Fitting a minibinder to a bacterial SRPBCC domain-containing protein

This site on a bacterial SRPBCC domain-containing protein posed a mixed chemical problem: a binder had to cover aromatic and methionine side chains, pair with an exposed strand edge, and accommodate both arginine-rich and acidic patches. The starting point was a 77-residue minibinder. All structures and effects here came from structure prediction, so real binding may differ.

Target sequence: MRQAEHTIPSETISLARWYRGVAVGAVWDDWTTAEGFSARWGPSGFEVSVSSSDFRAGGGLWYVMTAIAPDQIRFMERAGLDRATSVDVRIGEFLHGHRLTLVQSASFIPDVDPYDVTTTVEFGSTSGAVPGARIRVNLETMHDEDWTDRAVAGWRGQLRRLSRYLQSTRA

Starting binder: MKLSVSVILSILVNFSGASSENAKKLARAALEMMENGESVIDDDDEFAKLLSKEKDFTMIEEDPEDGNPFEYTRRRR

Structure prediction before any mutation:
Amino acid sequence: MRQAEHTIPSETISLARWYRGVAVGAVWDDWTTAEGFSARWGPSGFEVSVSSSDFRAGGGLWYVMTAIAPDQIRFMERAGLDRATSVDVRIGEFLHGHRLTLVQSASFIPDVDPYDVTTTVEFGSTSGAVPGARIRVNLETMHDEDWTDRAVAGWRGQLRRLSRYLQSTRA
Amino acid sequence: MKLSVSVILSILVNFSGASSENAKKLARAALEMMENGESVIDDDDEFAKLLSKEKDFTMIEEDPEDGNPFEYTRRRR
């Protein structure tokens, strides 16, 4: 029985992004304020609006993401879904300016009962060749390799879009 | 429809925490599109497949639009 698989990972997967000329506080704020989260969170072609938030250890946030670009709208329609979807995220650890743990239900896998997946984000200032801010997103493996690959790809895309926003605002 | 695989997978990641019924509908549509060749394959998708195949893997690249480094690490224990 692999009952404890998600608590004893055999693999470490992390994605790190560096933000030249960006203060770590600005990156932290994008993840931990309703305003920052609404401005930059979500997949390409979606708009995010935070309905309520409780940014603390044991808190959570609730947001609506709405497809606004034509191809994303068509994708949602193809899935038989409304353009707007509510999402619930729980917060585990919350160490101001340093670490944020997100707990989400992996509820989208066909024929698999939902289970919790933990994503830990670490924030730091950098110096040297790439001065600025860095984040490191630590991912749990999913229940199989294919879904782990998909989760990694999705997070990579998310982090690339966040990087572009932070550079354009020159915070 | 011109959605890349990476955009579709980013949508799925963001649906973690949506209702299970709706999230499963979305995932089924996503898998169908990718299986039928209706999505655009990009370097993000090829990179993720490479990451999953290696026992230990670290890669650093620069984002072509802003030059910021991006690091991918996978370590098997």
């Amino acid at each position: 029985m692999r009952q404890a698989e998600h608590t004893i990972p055999s693999e470490t997967i992390s994605l790190a992004r560096w933000y030249r000329g960006v203060a770590v506080g600005a990156v932290w704020d994008d993840w931990t304020t309703a305003e920052g989260f609404s401005a930059r969170w979500g997949p390409s072609g979606f708009e995010v609006s935070v309905s309520s938030s409780d940014f603390r250890a044991g808190g959570g946030l609730w947001y609506v993401m709405t497809a606004i670009a034509p191809d994303q709208i068509r994708f949602m329609e193809r899935a038989g879904l409304d353009r707007a979807t509510s999402v619930d995220v729980r917060i585990g650890e919350f160490l101001h300016g340093h670490r944020l743990t997100l707990v989400q239900s992996a509820s989208f896998i066909p024929d698999v009962d939902p289970y919790d997946v933990t994503t830990t984000v670490e924030f730091g200032s950098t110096s040297g060749a790439v001065p600025g801010a860095r984040i490191r997103v630590n991912l749990e493996t999913m229940h199989d390799e294919d879904w782990t690959d998909r989760a990694v790809a999705g997070w990579r895309g998310q982090l690339r879009r966040l990087s572009r926003y932070l550079q354009s605002t020159r915070a | 429809m011109k959605l890349s695989v990476s955009v579709i997978l980013s949508i799925l990641v963001n649906f973690s925490g949506a209702s299970s019924e709706n999230a499963k509908k979305l995932a089924r549509a996503a898998l169908e599109m990718m299986e039928n060749g209706e999505s655009v394959i990009d370097d993000d998708d090829e990179f993720a497949k490479l990451l999953s195949k290696e026992k230990d893997f670290t890669m650093i690249e620069e984002d072509p639009e802003d030059g910021n480094p991006f690091e991918y690490t996978r370590r098997r224990r």

Each mutant was built on and compared with the reference, meaning the best design up to that point. Mutated residues always belonged to the binder, and their contact partners to the target.

The first mutant had methionine in place of Asn14, methionine in place of Asp44 and leucine in place of Pro69. Asn14, in the first helix, had hydrogen-bonded to target Trp41 and Gln158, Asp44 had formed salt bridges with Arg156 and Arg160, and Pro69 had paired with the Trp18 backbone. Predicted affinity was essentially unchanged, and the reference stood. Both methionines traded polar side-chain contacts for packing, perhaps an even exchange, while Leu69 kept the backbone pairing.

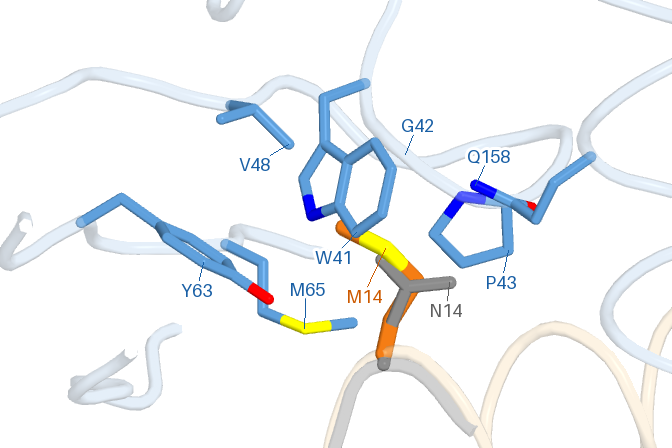
Methionine in place of Asn14 near target Trp41, Tyr63, Met65 and Gln158, with the old side chain gray, the new one orange and target residues blue. Only one of the repeated predictions is pictured each time, with dashes for its possible hydrogen bonds; the text goes by what most predictions agree on, which may be fewer bonds.

Next came tyrosine in place of Lys25 and leucine in place of Arg74. Lys25 had rested on target Leu81, and Arg74, on the binder's second strand, had formed salt bridges with Glu11, Glu145 and Asp149. This was a poorer predicted binder and was dropped. Tyr25 only grazed Ala79, and Leu74 kept just a contact with Ile13. Removing a positive charge from an acidic patch was the likeliest cost, although the tyrosine may have contributed.

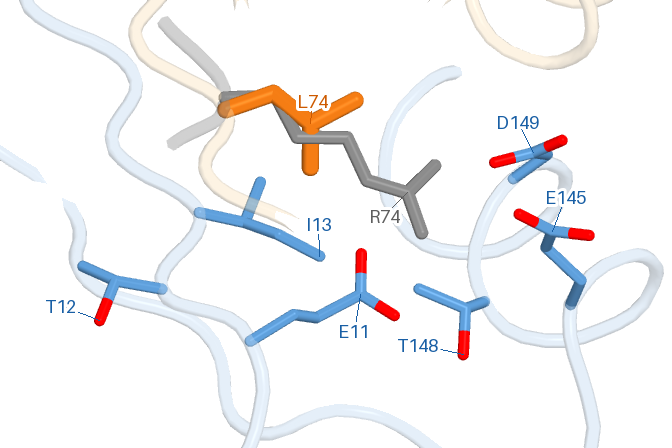
Leucine in place of Arg74, with target Glu11, Ile13, Glu145 and Asp149.

The third mutant put leucine in place of Ile11, which lay against target Pro43, Phe46 and Phe75, and leucine in place of Glu61, which paired with Arg156. The calculation had no real preference, so neither was kept. Leu11 held the same hydrophobic partners and added Met65, while Leu61 made no lasting contact. Either the salt bridge mattered little or the packing offset its loss.

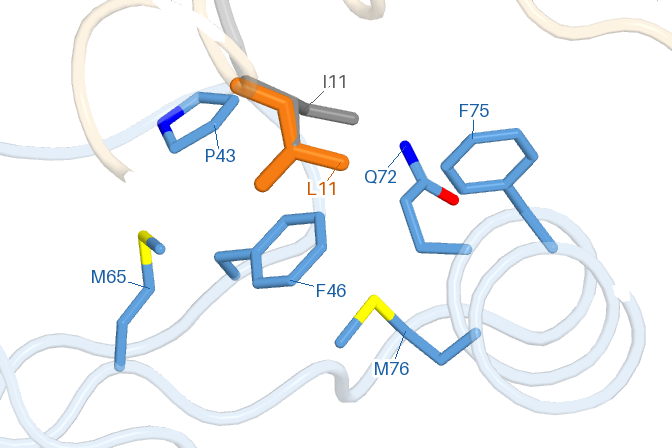
Leucine in place of Ile11, with target Pro43, Phe46, Met65 and Phe75.

The fourth combined isoleucine in place of Leu26, valine in place of Ser39 and lysine in place of Glu54. Leu26, in the second helix, had touched target Phe75, Met76 and Leu81, whereas the other two sat in loops without steady partners. This mutant was predicted to bind better and became the reference. Ile26 kept the same neighbors, and the loop residues stayed unengaged. Binder Phe15 gained contact with target Phe46, and binder Ala29 with Phe75, though backbone hydrogen bonds to Gln104 and Ser105 were lost. Closer hydrophobic packing may have helped, but no single mutation could be credited.

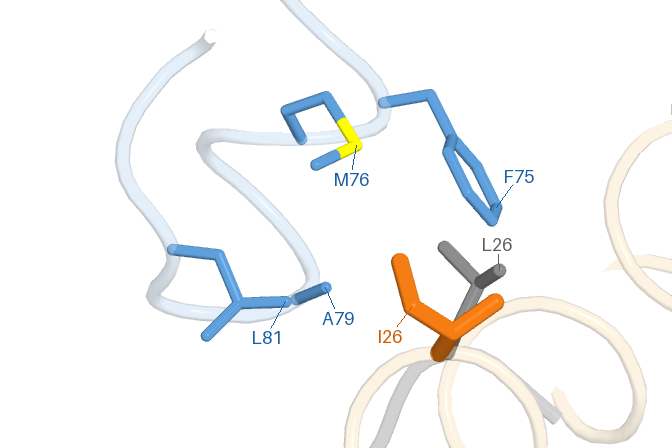
Isoleucine in place of Leu26, with target Phe75, Met76 and Leu81.

Arginine in place of Phe47 was then tried with leucine in place of Glu71. Phe47, in the third helix, had leaned on target Arg156, and Glu71 had formed a salt bridge with Arg136. Predicted affinity hardly moved, and the reference was retained. Arg47 still lay against Arg156 despite their like charges. Leu71 lost the salt bridge but preserved backbone pairing with Ala16, which may have mattered more.

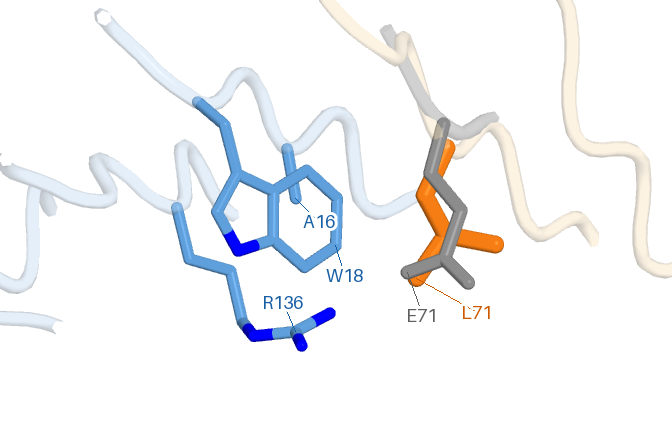
Leucine in place of Glu71, with target Ala16, Trp18 and Arg136.

The sixth mutant had glutamate in place of Leu31, glutamate in place of Asn36 and glutamine in place of Glu38. Leu31 had covered target Trp147, Asn36 had brushed Arg78, and Glu38 had formed a salt bridge with that arginine. The calculation disfavored the set, and it was discarded. Glu36 took over the salt bridge, Gln38 hydrogen-bonded to Arg78, and Glu31 remained against Trp147. Since Arg78 still had a partner, a carboxylate on the aromatic surface seemed the more probable liability.

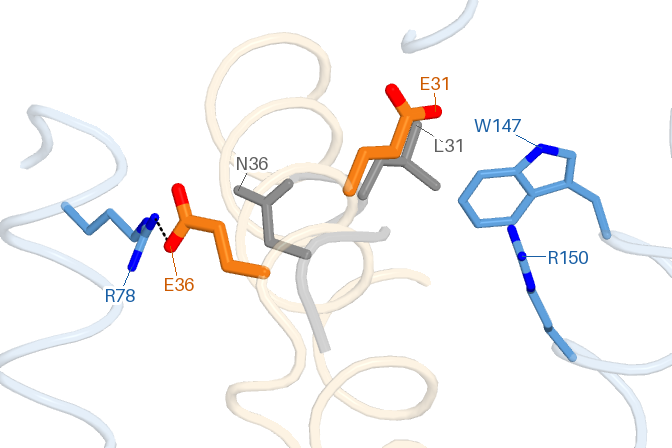
Glutamate in place of both Leu31 and Asn36, with target Arg78, Trp147 and Arg150.

The seventh carried aspartate in place of Phe47, glutamate in place of Pro64 and glutamine in place of Arg75. The old residues had, respectively, packed against target Arg156, skimmed Arg160 and paired with the Thr12 backbone. By the score it was level with the reference, which stayed. Gln75 kept the pairing, and Glu64 found no partner. Asp47 bridged to Arg156 and Arg160, but binder Asp43 lost Arg160 and binder Asp44 lost Arg156, suggesting that the acids merely competed for the same arginines.

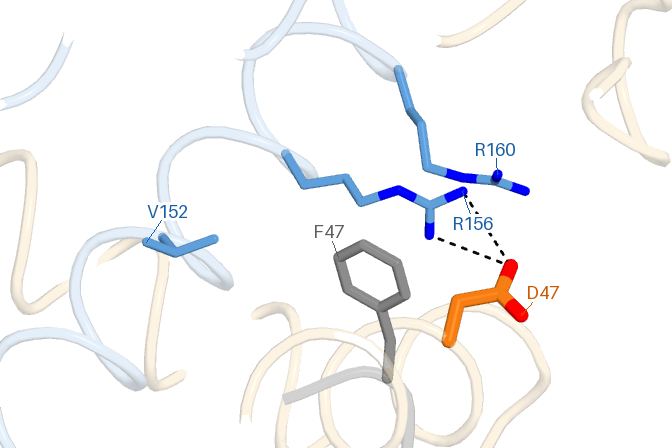
Aspartate in place of Phe47, with target Val152, Arg156 and Arg160.

Then came lysine in place of Leu3, isoleucine in place of Ala27 and aspartate in place of Asn36. Leu3, near the binder's N-terminus, had nestled against target Asp71, Gln72 and Phe75, Ala27 had touched Phe108, and Asn36 had just reached Arg78. Predicted affinity was lower, so none was adopted. Yet Lys3 formed a salt bridge with Asp71, Asp36 formed one with Arg78, and Ile27 stayed on Phe108. Binder Met1 did leave target Phe75, but the contacts offered no clear explanation.

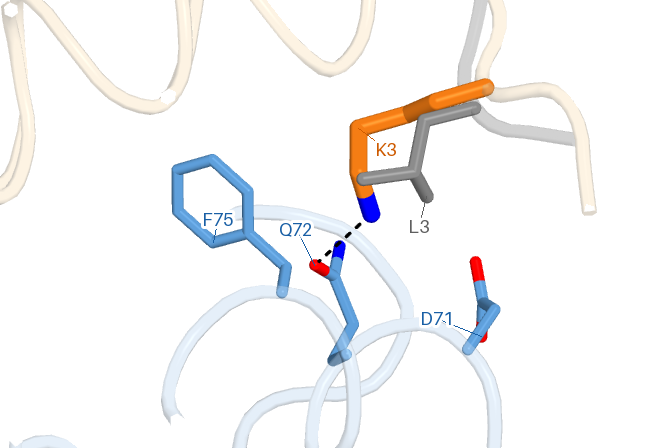
Lysine in place of Leu3, with target Asp71, Gln72 and Phe75.

The ninth mutant also had lysine in place of Leu3, now with phenylalanine in place of Ala27 and glutamate in place of Asp44. The originals had met the target's Phe75 patch, Phe108 and the Arg156 and Arg160 pair, respectively. It was predicted to bind worse and was set aside. Lys3 had no stable contact and Glu44 made no salt bridges, although Phe27 reached Trp147. A loosened N-terminus or excess bulk at position 27 could have been responsible, as losing the Asp44 bridges had been tolerated earlier.

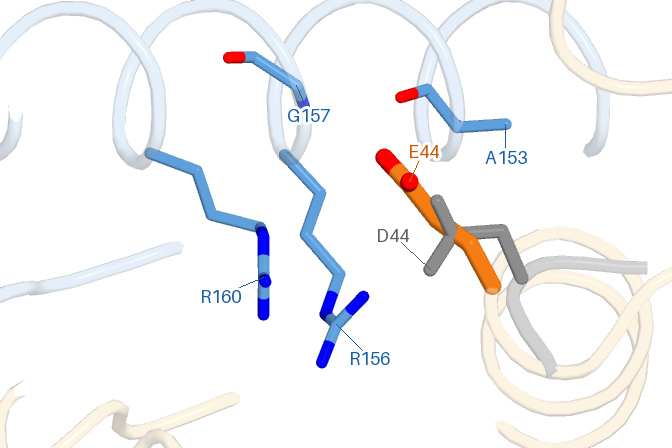
Glutamate in place of Asp44, with target Ala153, Arg156 and Arg160.

The tenth put tyrosine in place of Phe15 and leucine back in place of Ile26. Phe15 had sat among target Phe46, Met65, Met76 and Thr85, and Ile26 against Phe75, Met76 and Leu81. It was a comparable predicted binder, leaving the reference unchanged. Tyr15 exchanged Phe46 for Leu81, and Leu26 had the same partners as isoleucine. Both positions apparently accepted similar side chains, which cautioned against attributing the earlier gain to Ile26 alone.

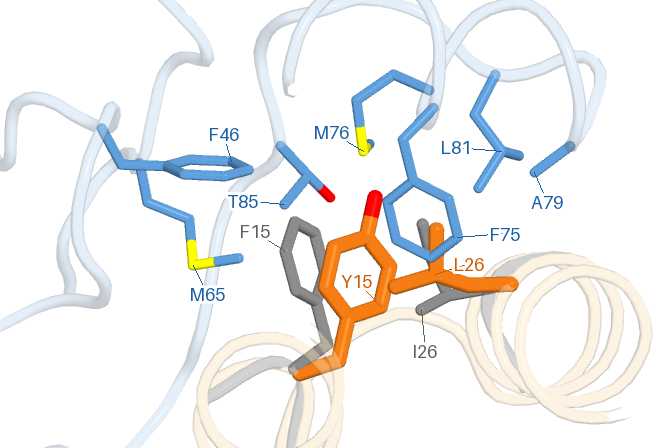
Tyrosine in place of Phe15 and leucine in place of Ile26, with target Phe46, Met65, Phe75, Met76 and Leu81.

Methionine in place of Phe15 followed, together with leucine in place of Tyr72. Phe15 had filled the same hydrophobic pocket, while Tyr72, on the second strand, had touched target Ile13, Leu15 and Val152. The calculation rated this about equal, and it was not carried forward. Met15 retained Met65 and Thr85, and Leu72 retained Leu15. Hydrogen bonds gained elsewhere, to target Thr85, Gln104 and Ser105, may have compensated for the reduced packing.

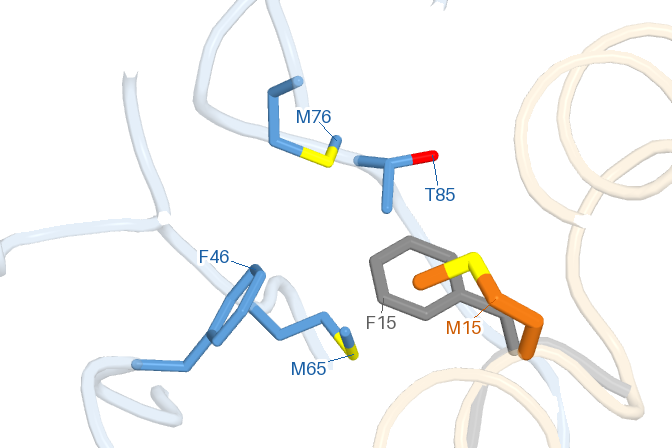
Methionine in place of Phe15, with target Phe46, Met65, Met76 and Thr85.

The twelfth mutant had asparagine in place of Leu3 and tyrosine in place of Ser10. Leu3 had lain on the target's Phe75 patch, and Ser10 had touched Pro43 and hydrogen-bonded to Gln158. It was inferior by the score and was rejected. Tyr10 kept those interactions and added packing against Gly154, but Asn3 held only a hydrogen bond to Gln72, and binder Met1 lost target Arg74 and Phe75. Weaker N-terminal packing was again a plausible cause, though the tyrosine could not be excluded.

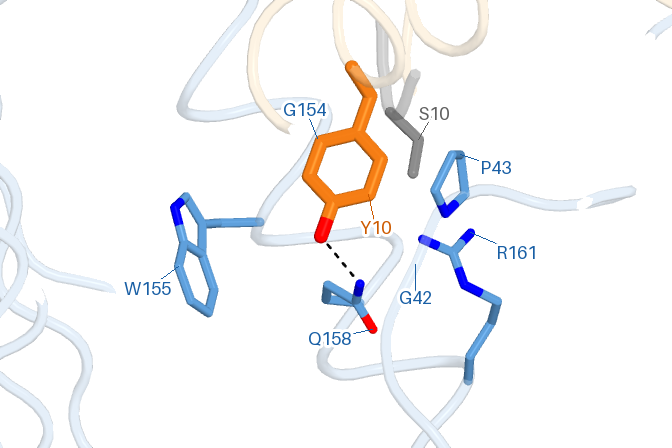
Tyrosine in place of Ser10, with target Pro43, Gly154 and Gln158.

The thirteenth paired serine in place of Asn14 with leucine in place of Ala48. Asn14 had hydrogen-bonded to target Trp41 and Gln158, while Ala48, in the third helix, had scarcely reached Asp149 and Ala153. Predicted affinity was far higher, and this became the reference. Ser14 kept the Gln158 bond and bonded through its backbone to Tyr63. Leu48 packed against Asp149 and Arg150, and binder Leu9, Leu31 and Phe47 gained contacts on that same target helix. The leucine may have filled a gap, or the smaller serine may have let the binder settle, but neither was tested alone.

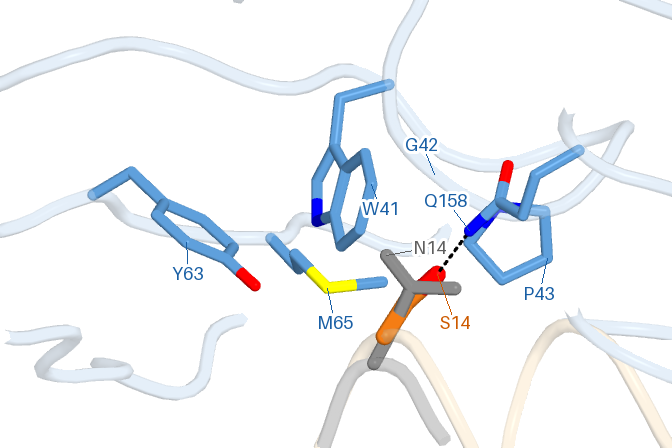
Serine in place of Asn14, with target Trp41, Pro43, Tyr63, Met65 and Gln158.

Next were leucine in place of Ser14, which had touched target Pro43, Tyr63, Met65 and Gln158, and lysine in place of Asn36, at the fringe of Arg78. Predicted binding was much the same, so the reference held. Leu14 replaced hydrogen bonds with packing that included Trp41 and Gln158, and Lys36 sat near the like charge of Arg78. Tolerance of a larger, nonpolar residue at position 14 hinted that the preceding gain owed more to Leu48.

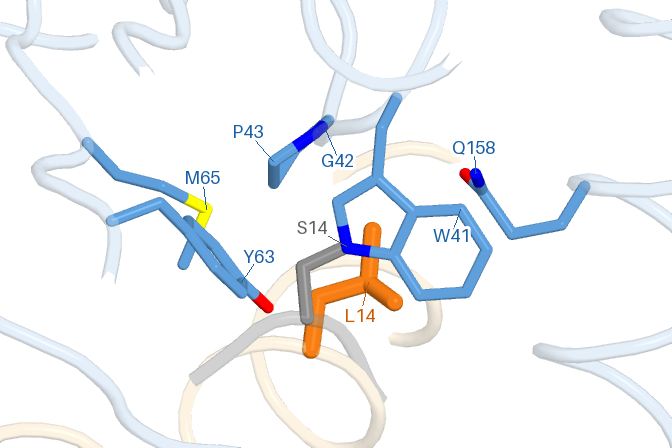
Leucine in place of Ser14, with target Trp41, Pro43, Met65 and Gln158.

Another mutant had lysine in place of Glu61 and glutamate in place of Asn68. Glu61 had paired with target Arg156, and Asn68 had touched Trp18 and hydrogen-bonded to the Arg20 backbone. It was neither favored nor disfavored by the calculation and was not kept. Lys61 disengaged, while Glu68 formed a salt bridge with Arg20. The changes may have canceled, although this second tolerated loss of Glu61 suggested that its bridge was dispensable.

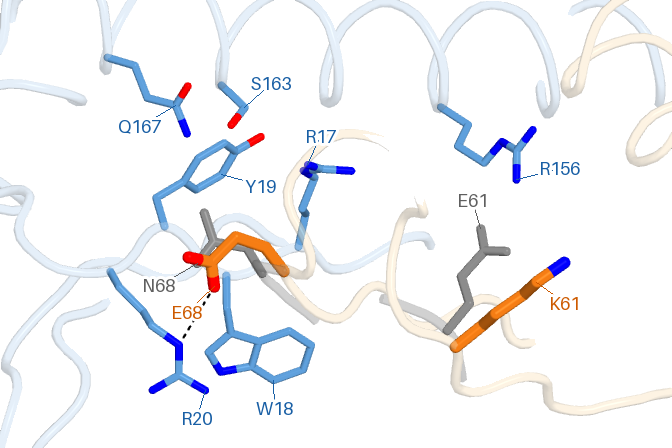
Glutamate in place of Asn68 and lysine in place of Glu61, with target Trp18, Arg20 and Arg156.

The best design overall was the thirteenth mutant, a far better predicted binder than the start. It differed by Ser14, Ile26, Val39, Leu48 and Lys54.

Its sequence: MKLSVSVILSILVSFSGASSENAKKIARAALEMMENGEVVIDDDDEFLKLLSKKKDFTMIEEDPEDGNPFEYTRRRR

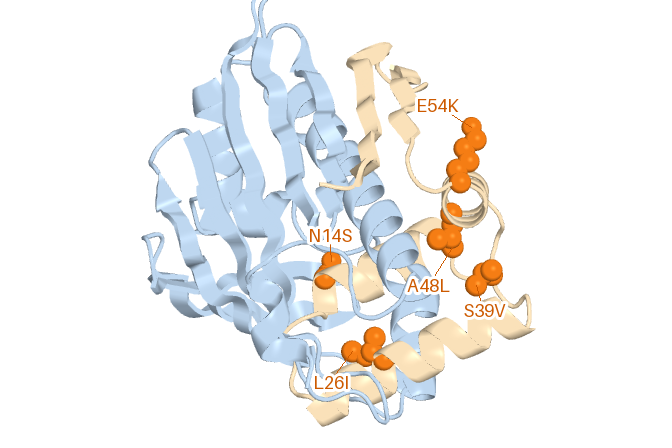
The whole final complex, with the target pale blue, the binder pale orange and side chains that differ from the start as orange spheres.

For this target, the predictions favored nonpolar coverage of two surfaces. Binder Leu3, Ile11, Phe15 and Ile26 covered the region around target Phe46, Met65 and Phe75, while binder Leu9, Leu12, Leu31 and Leu48 lined the helix bearing target Trp147 and Arg150. The binder's second strand paired with the target backbone from Thr12 to Trp18, and tolerated side-chain changes at positions 69, 71, 72 and 75. Around these contacts, binder Arg74 met the acidic patch, and binder acids faced target Arg78, Arg156 and Arg160.

Because mutations always came in groups, preferences at single positions remained inferences. The predictions favored leucine at binder positions 3, 31 and 48, a small residue at 27 and a positive charge at 74. They allowed aromatic or methionine side chains at 15, either leucine or isoleucine at 26, and polar or nonpolar ones at 14. They argued against polar residues at 3, an acid against target Trp147 and removal of the charge at 74, and no mutant that placed a new salt bridge at a mutated position raised predicted affinity.